Designing a helical minibinder against a Nocardia LppP/LprE family lipoprotein

A cysteine, paired with another directly after it in the chain, marks a site built from loops on this target, an LppP/LprE family lipoprotein from Nocardia. The sequence used may be a single domain of the protein, and the binder is an 89-residue miniprotein. Every structure here, and every gain, loss or tie in binding, is computed rather than measured.

Target sequence: MTSSPTDGLPATAGNGLCLDPGSDVVSGAITSLGPSVGGDPYRIDSATDAPVGSCPELLWVLATTPGGTASSPYHVLFFNHDGYLGTATSKATSYTSVVGSSDRAAQVRYRWLTGDDANCCPSGGPVVITYTLGSDGRTVTPNPSIPDEVANPDAPR

Starting binder: MRIRIRRLRRRIKRILRIFKRLAKRLSPEDRKMYDDEMRKYEKWLEKALGEAAANGNPEETKEMLEEIRIRFLEFLKILYLNFLKKLFQ

Co-folded model of the target and the binder:
Amino acid sequence: MTSSPTDGLPATAGNGLCLDPGSDVVSGAITSLGPSVGGDPYRIDSATDAPVGSCPELLWVLATTPGGTASSPYHVLFFNHDGYLGTATSKATSYTSVVGSSDRAAQVRYRWLTGDDANCCPSGGPVVITYTLGSDGRTVTPNPSIPDEVANPDAPR
Amino acid sequence: MRIRIRRLRRRIKRILRIFKRLAKRLSPEDRKMYDDEMRKYEKWLEKALGEAAANGNPEETKEMLEEIRIRFLEFLKILYLNFLKKLFQ
């Protein structure tokens, strides 16, 4: 499968970047998330910042709500060079960051509220999950497996 | 190092007194949630300060105090965005 607009560049590319926040592919992926539970749209918090010529096979966007805090909902979105692959988790998560990435992998750190935690101050985790793009160029596999506290967060707000 | 811990605690508590007075301007339902969040933070704060006080390594203690400052600012941001913002609109 080849992507538009040019051979050899990821579909997300633009303005000298492997992932252009303003590209149709990235914008469409963000829009596909729909509104957060609180009704706010998602926007990019951080993303793959590689210049063209150094494009990893796995690209990512960390999205959250405007004016958010660490307790706000986040999604991690993945892309290959053909386009959007989906989110790291089916549900939004809080206290989420991308702490490293490489050609075919990204490391996502999660924390969660437990017991009587204040919203600033999660006691759960941290857990770092490595999401790896498989040899098929499409399957993104977490390692270790996603903890239930991450996959099915209670609505800590 | 104990002097720095006491100074940080005192400074945080002074600011928290100001924020506690703002609770009186909230609806009863919002006030309940605001006061509960305050209680949870203060519990965390006393535990974190106690751990810093028990730590024997000055460089680790300095890092622990910086984490307390960062979490305090995040706590105030949460109170503002979730509760107080509408008072100033």
């Amino acid at each position: 499968m080849t992507s538009s607009p040019t051979d050899g560049l990821p579909a997300t590319a633009g303005n000298g970047l492997c992932l252009d926040p303003g590209s149709d592919v990235v914008s469409g992926a963000i829009t596909s998330l729909g509104p957060s539970v609180g009704g706010d749209p998602y926007r990019i918090d951080s993303a793959t910042d590689a210049p063209v010529g150094s494009c990893p096979e796995l690209l990512w966007v960390l999205a959250t709500t405007p004016g958010g805090t660490a307790s706000s909902p986040y999604h991690v979105l993945f892309f290959n060079h053909d386009g959007y692959l989906g989110t790291a988790t089916s549900k939004a998560t809080s206290y989420t960051s991308v702490v490293g990435s490489s050609d075919r992998a990204a490391q996502v750190r999660y924390r969660w509220l437990t017991g009587d935690d204040a919203n600033c101050c999660p006691s759960g985790g941290p857990v770092v999950i490595t999401y790896t793009l498989g040899s098929d160029g499409r399957t993104v596999t977490p390692n270790p497996s996603i903890p239930d506290e991450v996959a099915n967060p209670d609505a800590p707000r | 190092m104990r002097i720095r811990i006491r100074r940080l605690r005192r400074r945080i508590k002074r600011i928290l007194r100001i924020f506690k007075r703002l609770a009186k301007r909230l609806s009863p339902e919002d006030r309940k949630m605001y006061d509960d969040e305050m209680r949870k933070y203060e519990k965390w704060l006393e535990k974190a300060l106690g751990e810093a006080a028990a730590n024997g390594n000055p460089e680790e203690t300095k890092e622990m105090l910086e984490e307390i400052r960062i979490r305090f600012l995040e706590f105030l941001k949460i109170l503002y965005l979730n509760f107080l913002k509408k008072l100033f609109q």

In the starting model, binder helix 2 lies along the target loop running from D116 to C121, which includes the cysteines C120 and C121. Helix 3 meets the same cysteines and a second target loop at G68, T69 and A70. All replacements are in the binder, and each candidate is built on, and compared with, the running best.

Candidate 1. The predicted verdict on Y41F/W44Y is improved binding. Both positions are on helix 2, facing the target's cysteines. F41 rests against C120 and C121 as the tyrosine did, and Y44 keeps the tryptophan's contact with C121. Aromatic rings suit sulfur-containing side chains, and both replacements preserve that pairing. Binder R71 also moves its hydrogen bond from the backbone of target C120 to that of P122. The contacts change too little to explain the gain, and neither replacement can claim it alone. Both are carried forward.

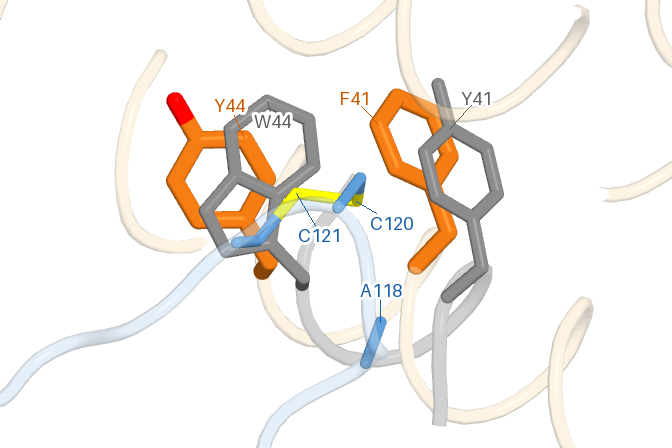
Y41F/W44Y beside target A118, C120 and C121, with old side chains in gray, new ones in orange and target residues in blue. The close-ups each come from a single predicted structure, whose polar contacts are dashed; the description keeps to bonds found in a majority of the models.

Candidate 2. Model output for R39F/K40S: greatly impaired binding to the target. On helix 2, R39 forms a salt bridge with target D116, while K40 lies along D116, D117 and A118. F39 finds no lasting partner, and the short S40 reaches only A118. Binder E74 also loses its close fit against target A70. Giving up both charge pairing and coverage of this acidic stretch probably accounts for the drop, and the pair is discarded.

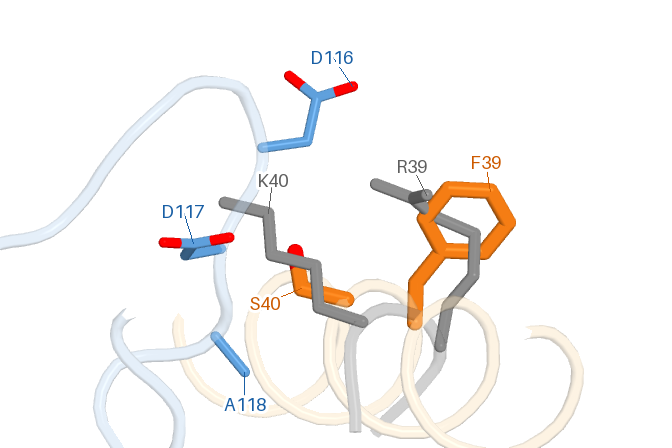
R39F/K40S with target D116, D117 and A118.

Candidate 3. L73E/E74D/I78F yields a binder that, compared to the running best, is predicted to grip the target more firmly. All three sit on helix 3, where position 73 makes no stable target contact before or after. D74 keeps the glutamate's hydrogen bond to the backbone of target A70 and its contacts with A70 and C120, and now meets T69 too. The shorter acid may fit this loop more snugly. F78, however, touches only N119, whereas the isoleucine also reached T69 and C120, so the contacts explain the gain only in part. All three replacements join the running best.

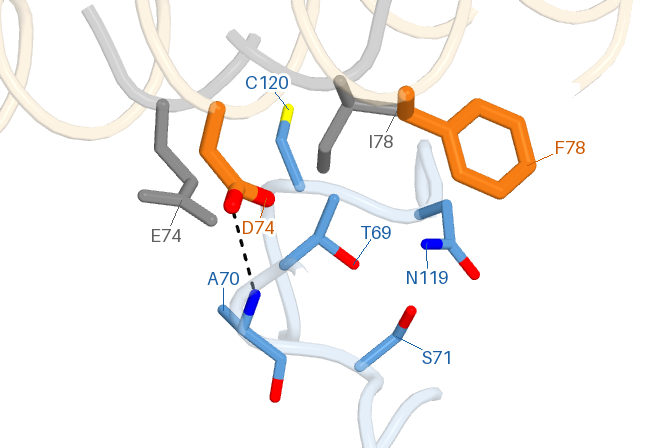
E74D and I78F with target T69, A70, S71, N119 and C120.

Candidate 4. The D74L/F75R variant's predicted affinity sinks far below the running best. The model cannot place this binder reliably, so only the old contacts offer clues. A leucine side chain cannot make the hydrogen bond that D74 forms with the backbone of target A70, and arginine brings a long, charged group to where F75 covers target C120. Either change could disrupt the seating of helix 3, and neither is kept.

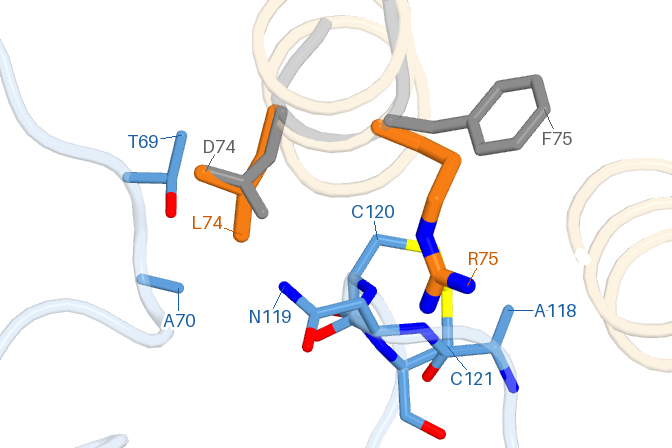
D74L/F75R laid onto the earlier design's pose, with target T69, A70, N119, C120 and C121.

Candidate 5. The E37L/R71Q/F78E variant is predicted to leave this binder much less able to bind the target. No trustworthy complex emerges. In the running best, E37 on helix 2 lies against target A118 and N119 and hydrogen-bonds to the N119 backbone. On helix 3, R71 touches target C121 and bonds to the P122 backbone, while F78 leans on N119. The replacements remove a polar anchor, shorten the arginine and swap a ring for an acid near an already acidic loop. Their effects cannot be separated, and the set is dropped.

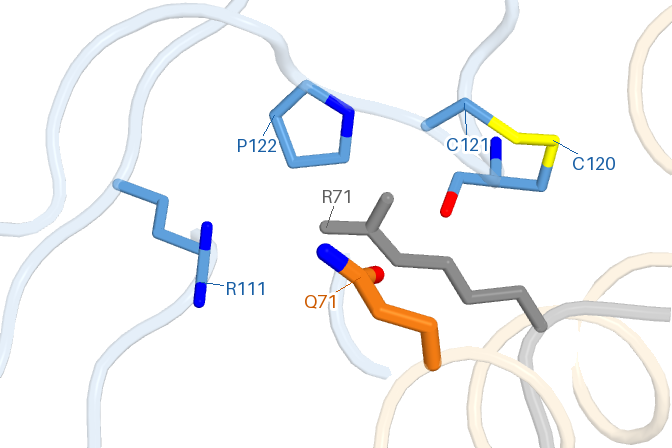
R71Q with target R111, C120, C121 and P122.

Candidate 6. The computed verdict on Y44F/K77Q is sharply reduced binding. F44 still touches target C121 despite lacking the hydroxyl. On helix 3, Q77 stays against target T69 but loses the lysine's hydrogen bond to the G68 backbone. Elsewhere, binder E37 no longer fits against A118 and N119, and binder R71 loses its bond to P122. These modest replacements appear to loosen both helices, perhaps because a backbone carbonyl is better served by a long, charged donor, though the missing hydroxyl may also matter. Y44 and K77 stay.

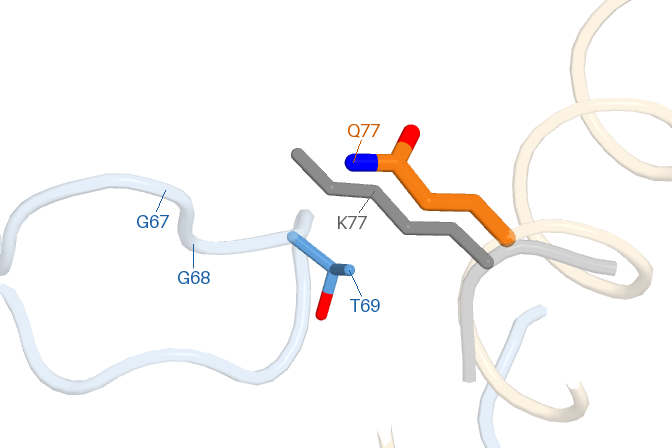
K77Q with target G67, G68 and T69.

Candidate 7. Model output for R39K/K40W: severely impaired binding to the target. The binder's position is too uncertain to read new contacts. Lysine keeps the charge at 39 but lacks the broad guanidinium group with which arginine pairs with target D116. Tryptophan puts a bulky double ring where K40 runs along D116, D117 and A118. Poorer pairing or crowding could be responsible, and the running best is unchanged.

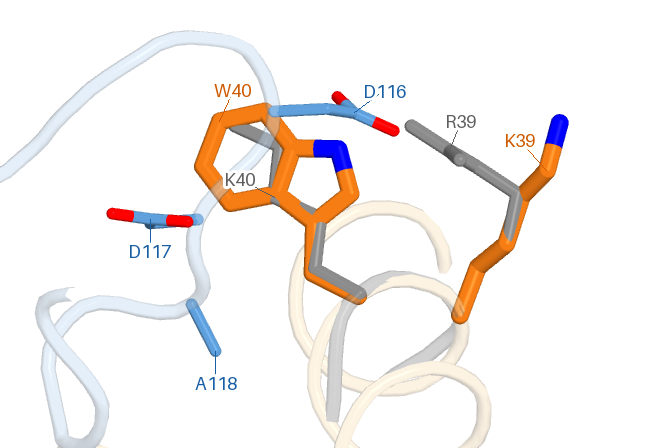
R39K/K40W laid onto the earlier design's pose, with target D116, D117 and A118.

Candidate 8. E37H/K40I/F41Y yields a binder that, compared to the running best, is expected to grip the target far less firmly. The model settles on no dependable arrangement. Y41 restores a residue that already fitted against the target's cysteines in the starting design, so suspicion falls more on the other two. Histidine may not reproduce the bond from E37 to the target N119 backbone, and branched isoleucine may follow D116 through A118 less well than flexible lysine. None is retained.

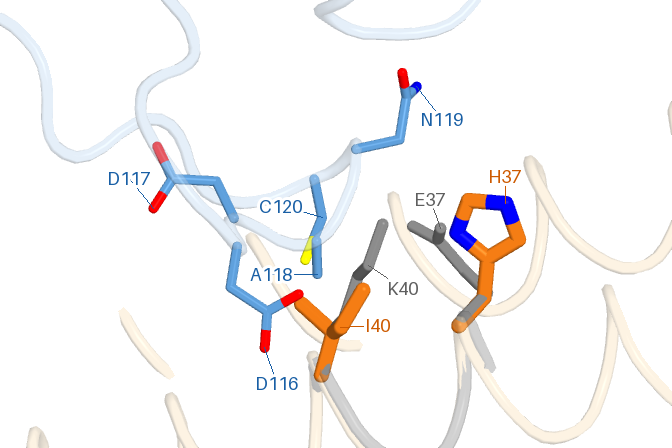
E37H and K40I laid onto the earlier design's pose, with target D116, D117, A118, N119 and C120.

Candidate 9. The R71F/F78Q/L81F variant's affinity, as modelled, falls well below the running best. Locally, much looks attractive. F71 removes a positive charge near target R111 and touches A70, Y95, C121 and P122, although it cannot keep the hydrogen bond to P122. Q78 hydrogen-bonds to target N119, while F81, further along helix 3, loses the leucine's faint contact with G67 and T69. Binder D74 gains bonds to target T69 and S71, and binder E67 pairs with target R109. However, binder E37 loses its hold on A118 and N119, backbone bond included. New contacts along helix 3 apparently do not make up for what is lost, and the candidate is set aside.

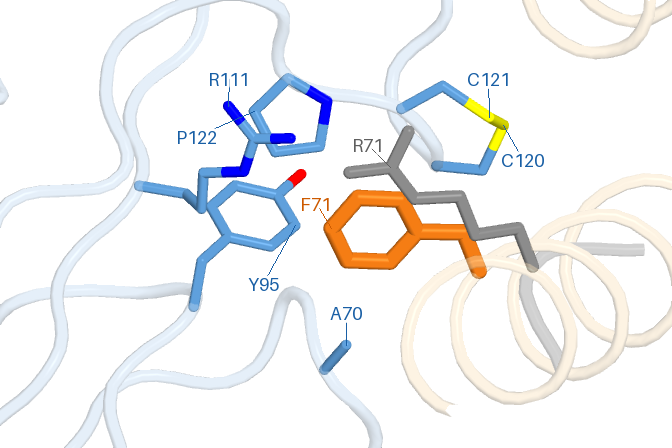
R71F with target A70, Y95, R111, C120, C121 and P122.

Candidate 10. The F75H/F78W variant is thought, from the model, to leave this binder better able to bind the target. H75 keeps a ring against target C120. W78 retains the contact with N119, extends to T69 and hydrogen-bonds to target S71. An indole offers both a broad face and an NH donor, which plausibly lets it span the two loops. Binder E37 adds a further hydrogen bond to N119 and binder R71 now touches C120, while a salt bridge between binder E67 and target R111 disappears. The tryptophan is the more visible change, but the credit belongs to the pair, and both are carried forward.

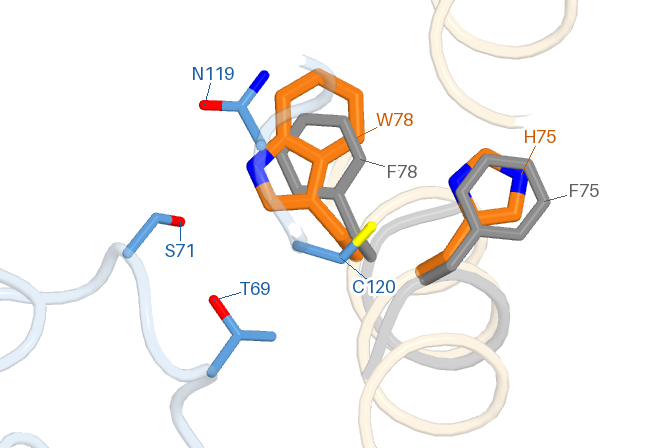
F75H/F78W with target T69, S71, N119 and C120.

Candidate 11. The modelled verdict on R39V/K77N is reduced binding. V39 has no persistent target contact, so the arginine's salt bridge to D116 is gone. N77 loses the bond to the target G68 backbone and only grazes T69, from which binder D74 also slips. The salt bridge between binder E67 and target R111 returns without rescuing the result. Both new side chains seem too short, and lack the charge, to do the old jobs. R39 and K77 remain.

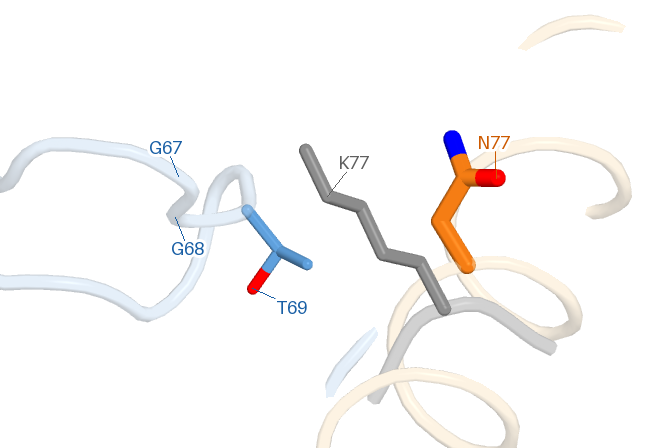
K77N with target G67, G68 and T69.

Candidate 12. Model output for R39F/R71V/K77S: heavily impaired binding to the target. F39 again leaves target D116 unpaired. V71 touches C120 but gives up C121 and the P122 backbone bond, and S77 merely brushes T69, with no bond to G68. Binder H75 gains contact with N119, but E37 loses its added bond there, K40 leaves D117 and D74 leaves C120. Removing long, basic side chains from separate parts of the interface probably outweighs any relief of repulsion near target R111. The set is discarded.

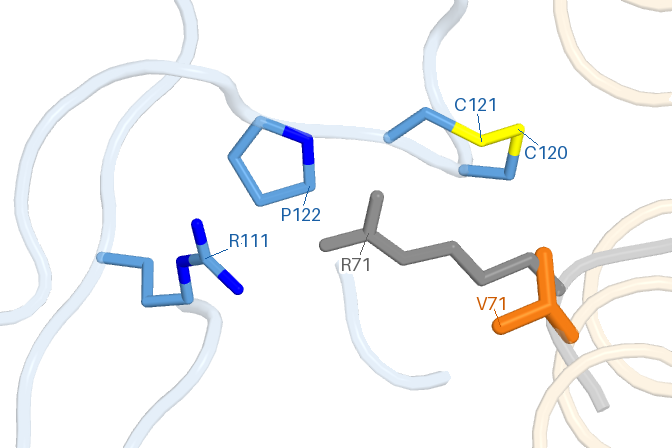
R71V with target R111, C120, C121 and P122.

Candidate 13. E37D/L81F yields a binder that, compared to the running best, is predicted to hold the target less firmly. D37 keeps the contact with target A118 and the bond to the N119 backbone, but loses the snug fit against N119 and the additional hydrogen bond to it. F81 gives up the leucine's slight contact with G67, G68 and T69. Binder R71 and D74 both come off target C120, although binder E67 regains R111. The same shortening that accompanied a gain at 74 may leave too little reach at 37, though F81 could share the blame. Neither is kept.

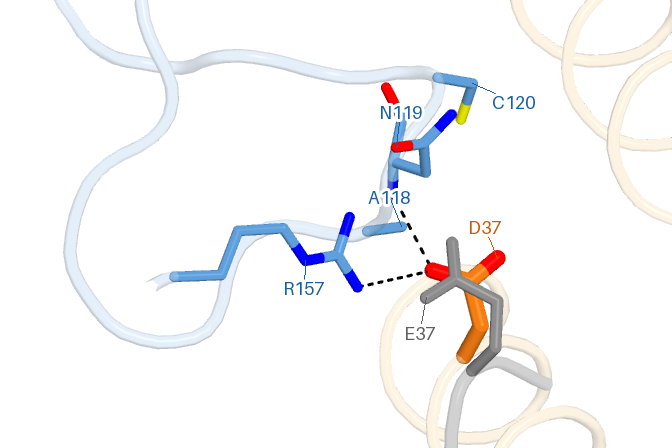
E37D with target A118, N119, C120 and R157.

Candidate 14. The K40Y/K77R variant's computed affinity probably stays level with the running best. Y40 covers target D116, D117 and A118 as the lysine did, and removes a like charge near target R157. R77 preserves both the G68 backbone bond and the T69 contact. Unless opposing effects cancel, this suggests that covering the loop matters more than charge at 40, and that either long, basic side chain serves at 77. With no clear gain, both lysines stay.

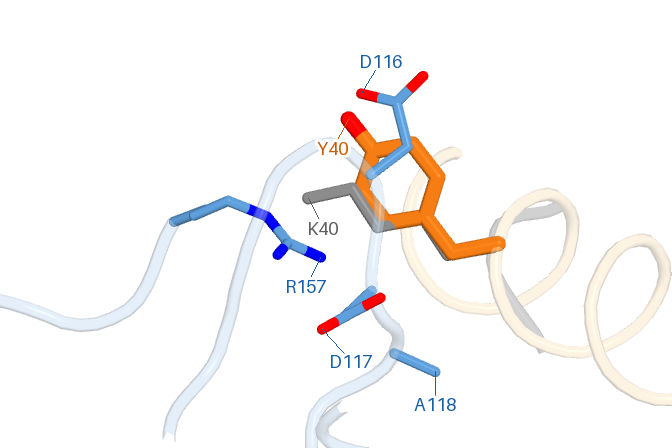
K40Y with target D116, D117, A118 and R157.

Candidate 15. The E37K/K40A/R71F variant is expected to leave this binder far less able to bind the target. The model finds no convincing placement. K37 reverses the charge of the residue bonded to target N119, A40 is probably too small to cover D116 through A118, and F71 cannot donate the arginine's bond to P122. Any benefit from removing positive charges near target R157 and R111 is apparently overwhelmed, and the running best stands.

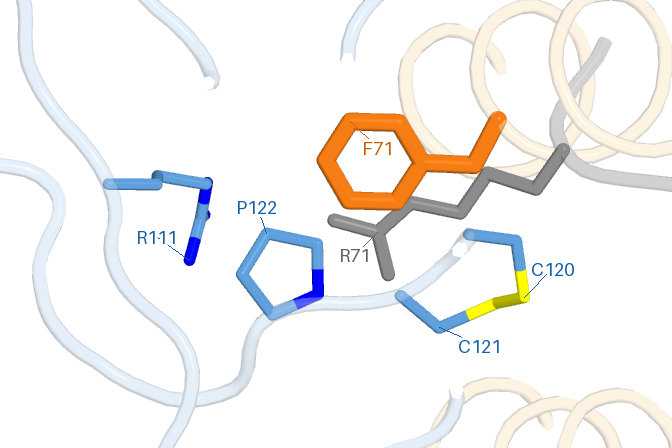
R71F with target R111, C120, C121 and P122.

Candidate 16. The predicted verdict on D74S/W78Q is greatly reduced binding. S74 touches only target C120, losing T69, A70 and the A70 backbone bond. Q78 still meets T69 and N119, but trades the bond to target S71 for one to the N119 backbone. Binder E37 loses its added bond to N119, and binder R71 leaves C120. Helix 3 thus appears to lose much of its hold on the loop around target A70, and the pair is dropped.

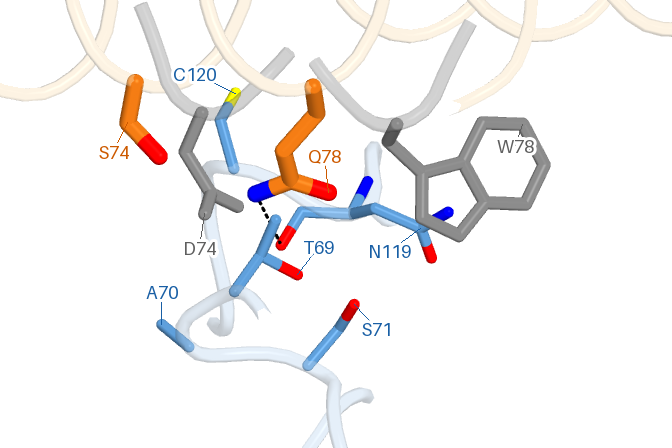
D74S/W78Q with target T69, A70, S71, N119 and C120.

The overall best is candidate 10, which differs from the start by Y41F/W44Y/L73E/E74D/F75H/I78W. It is predicted to bind far better than the starting design, and its modelled interface is confident.

Final binder: MRIRIRRLRRRIKRILRIFKRLAKRLSPEDRKMYDDEMRKFEKYLEKALGEAAANGNPEETKEMLEEIRIRFEDHLKWLYLNFLKKLFQ

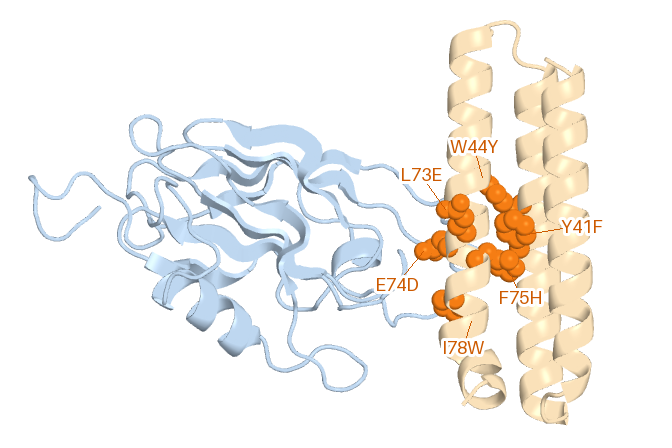
The whole final complex, with the target in pale blue, the binder in pale orange and the side chains that differ from the start as orange spheres.

The predictions favor a binder that surrounds the target's cysteines with rings and ties down the neighboring loops with polar side chains. Since replacements always come in groups, the preference at each position is an inference. At the center, binder F41, Y44 and H75 cover target C120 and C121, and R71 lies against both while bonding to the P122 backbone, despite the nearby target R111. On helix 2, the predictions favor glutamate at 37 to reach target N119, arginine at 39 to pair with D116, and lysine or tyrosine at 40 to cover D116 through A118. Binder K43 also pairs with D116 in the final model, though it is never varied. On helix 3, they favor aspartate at 74 for the target A70 backbone, lysine or arginine at 77 for the G68 backbone, and tryptophan at 78 to link T69 and S71 with N119.

The predictions weigh against shortening the side chains at binder positions 37, 40 and 77, replacing either arginine at 39 or 71, or removing the acid at 74. Arginine at 75, glutamine or glutamate at 78 and phenylalanine at 44 or 81 likewise appear only in candidates predicted to bind less well. Above all, the models disfavor gaining contacts on one loop at the cost of the backbone hydrogen bonds that hold the binder across both.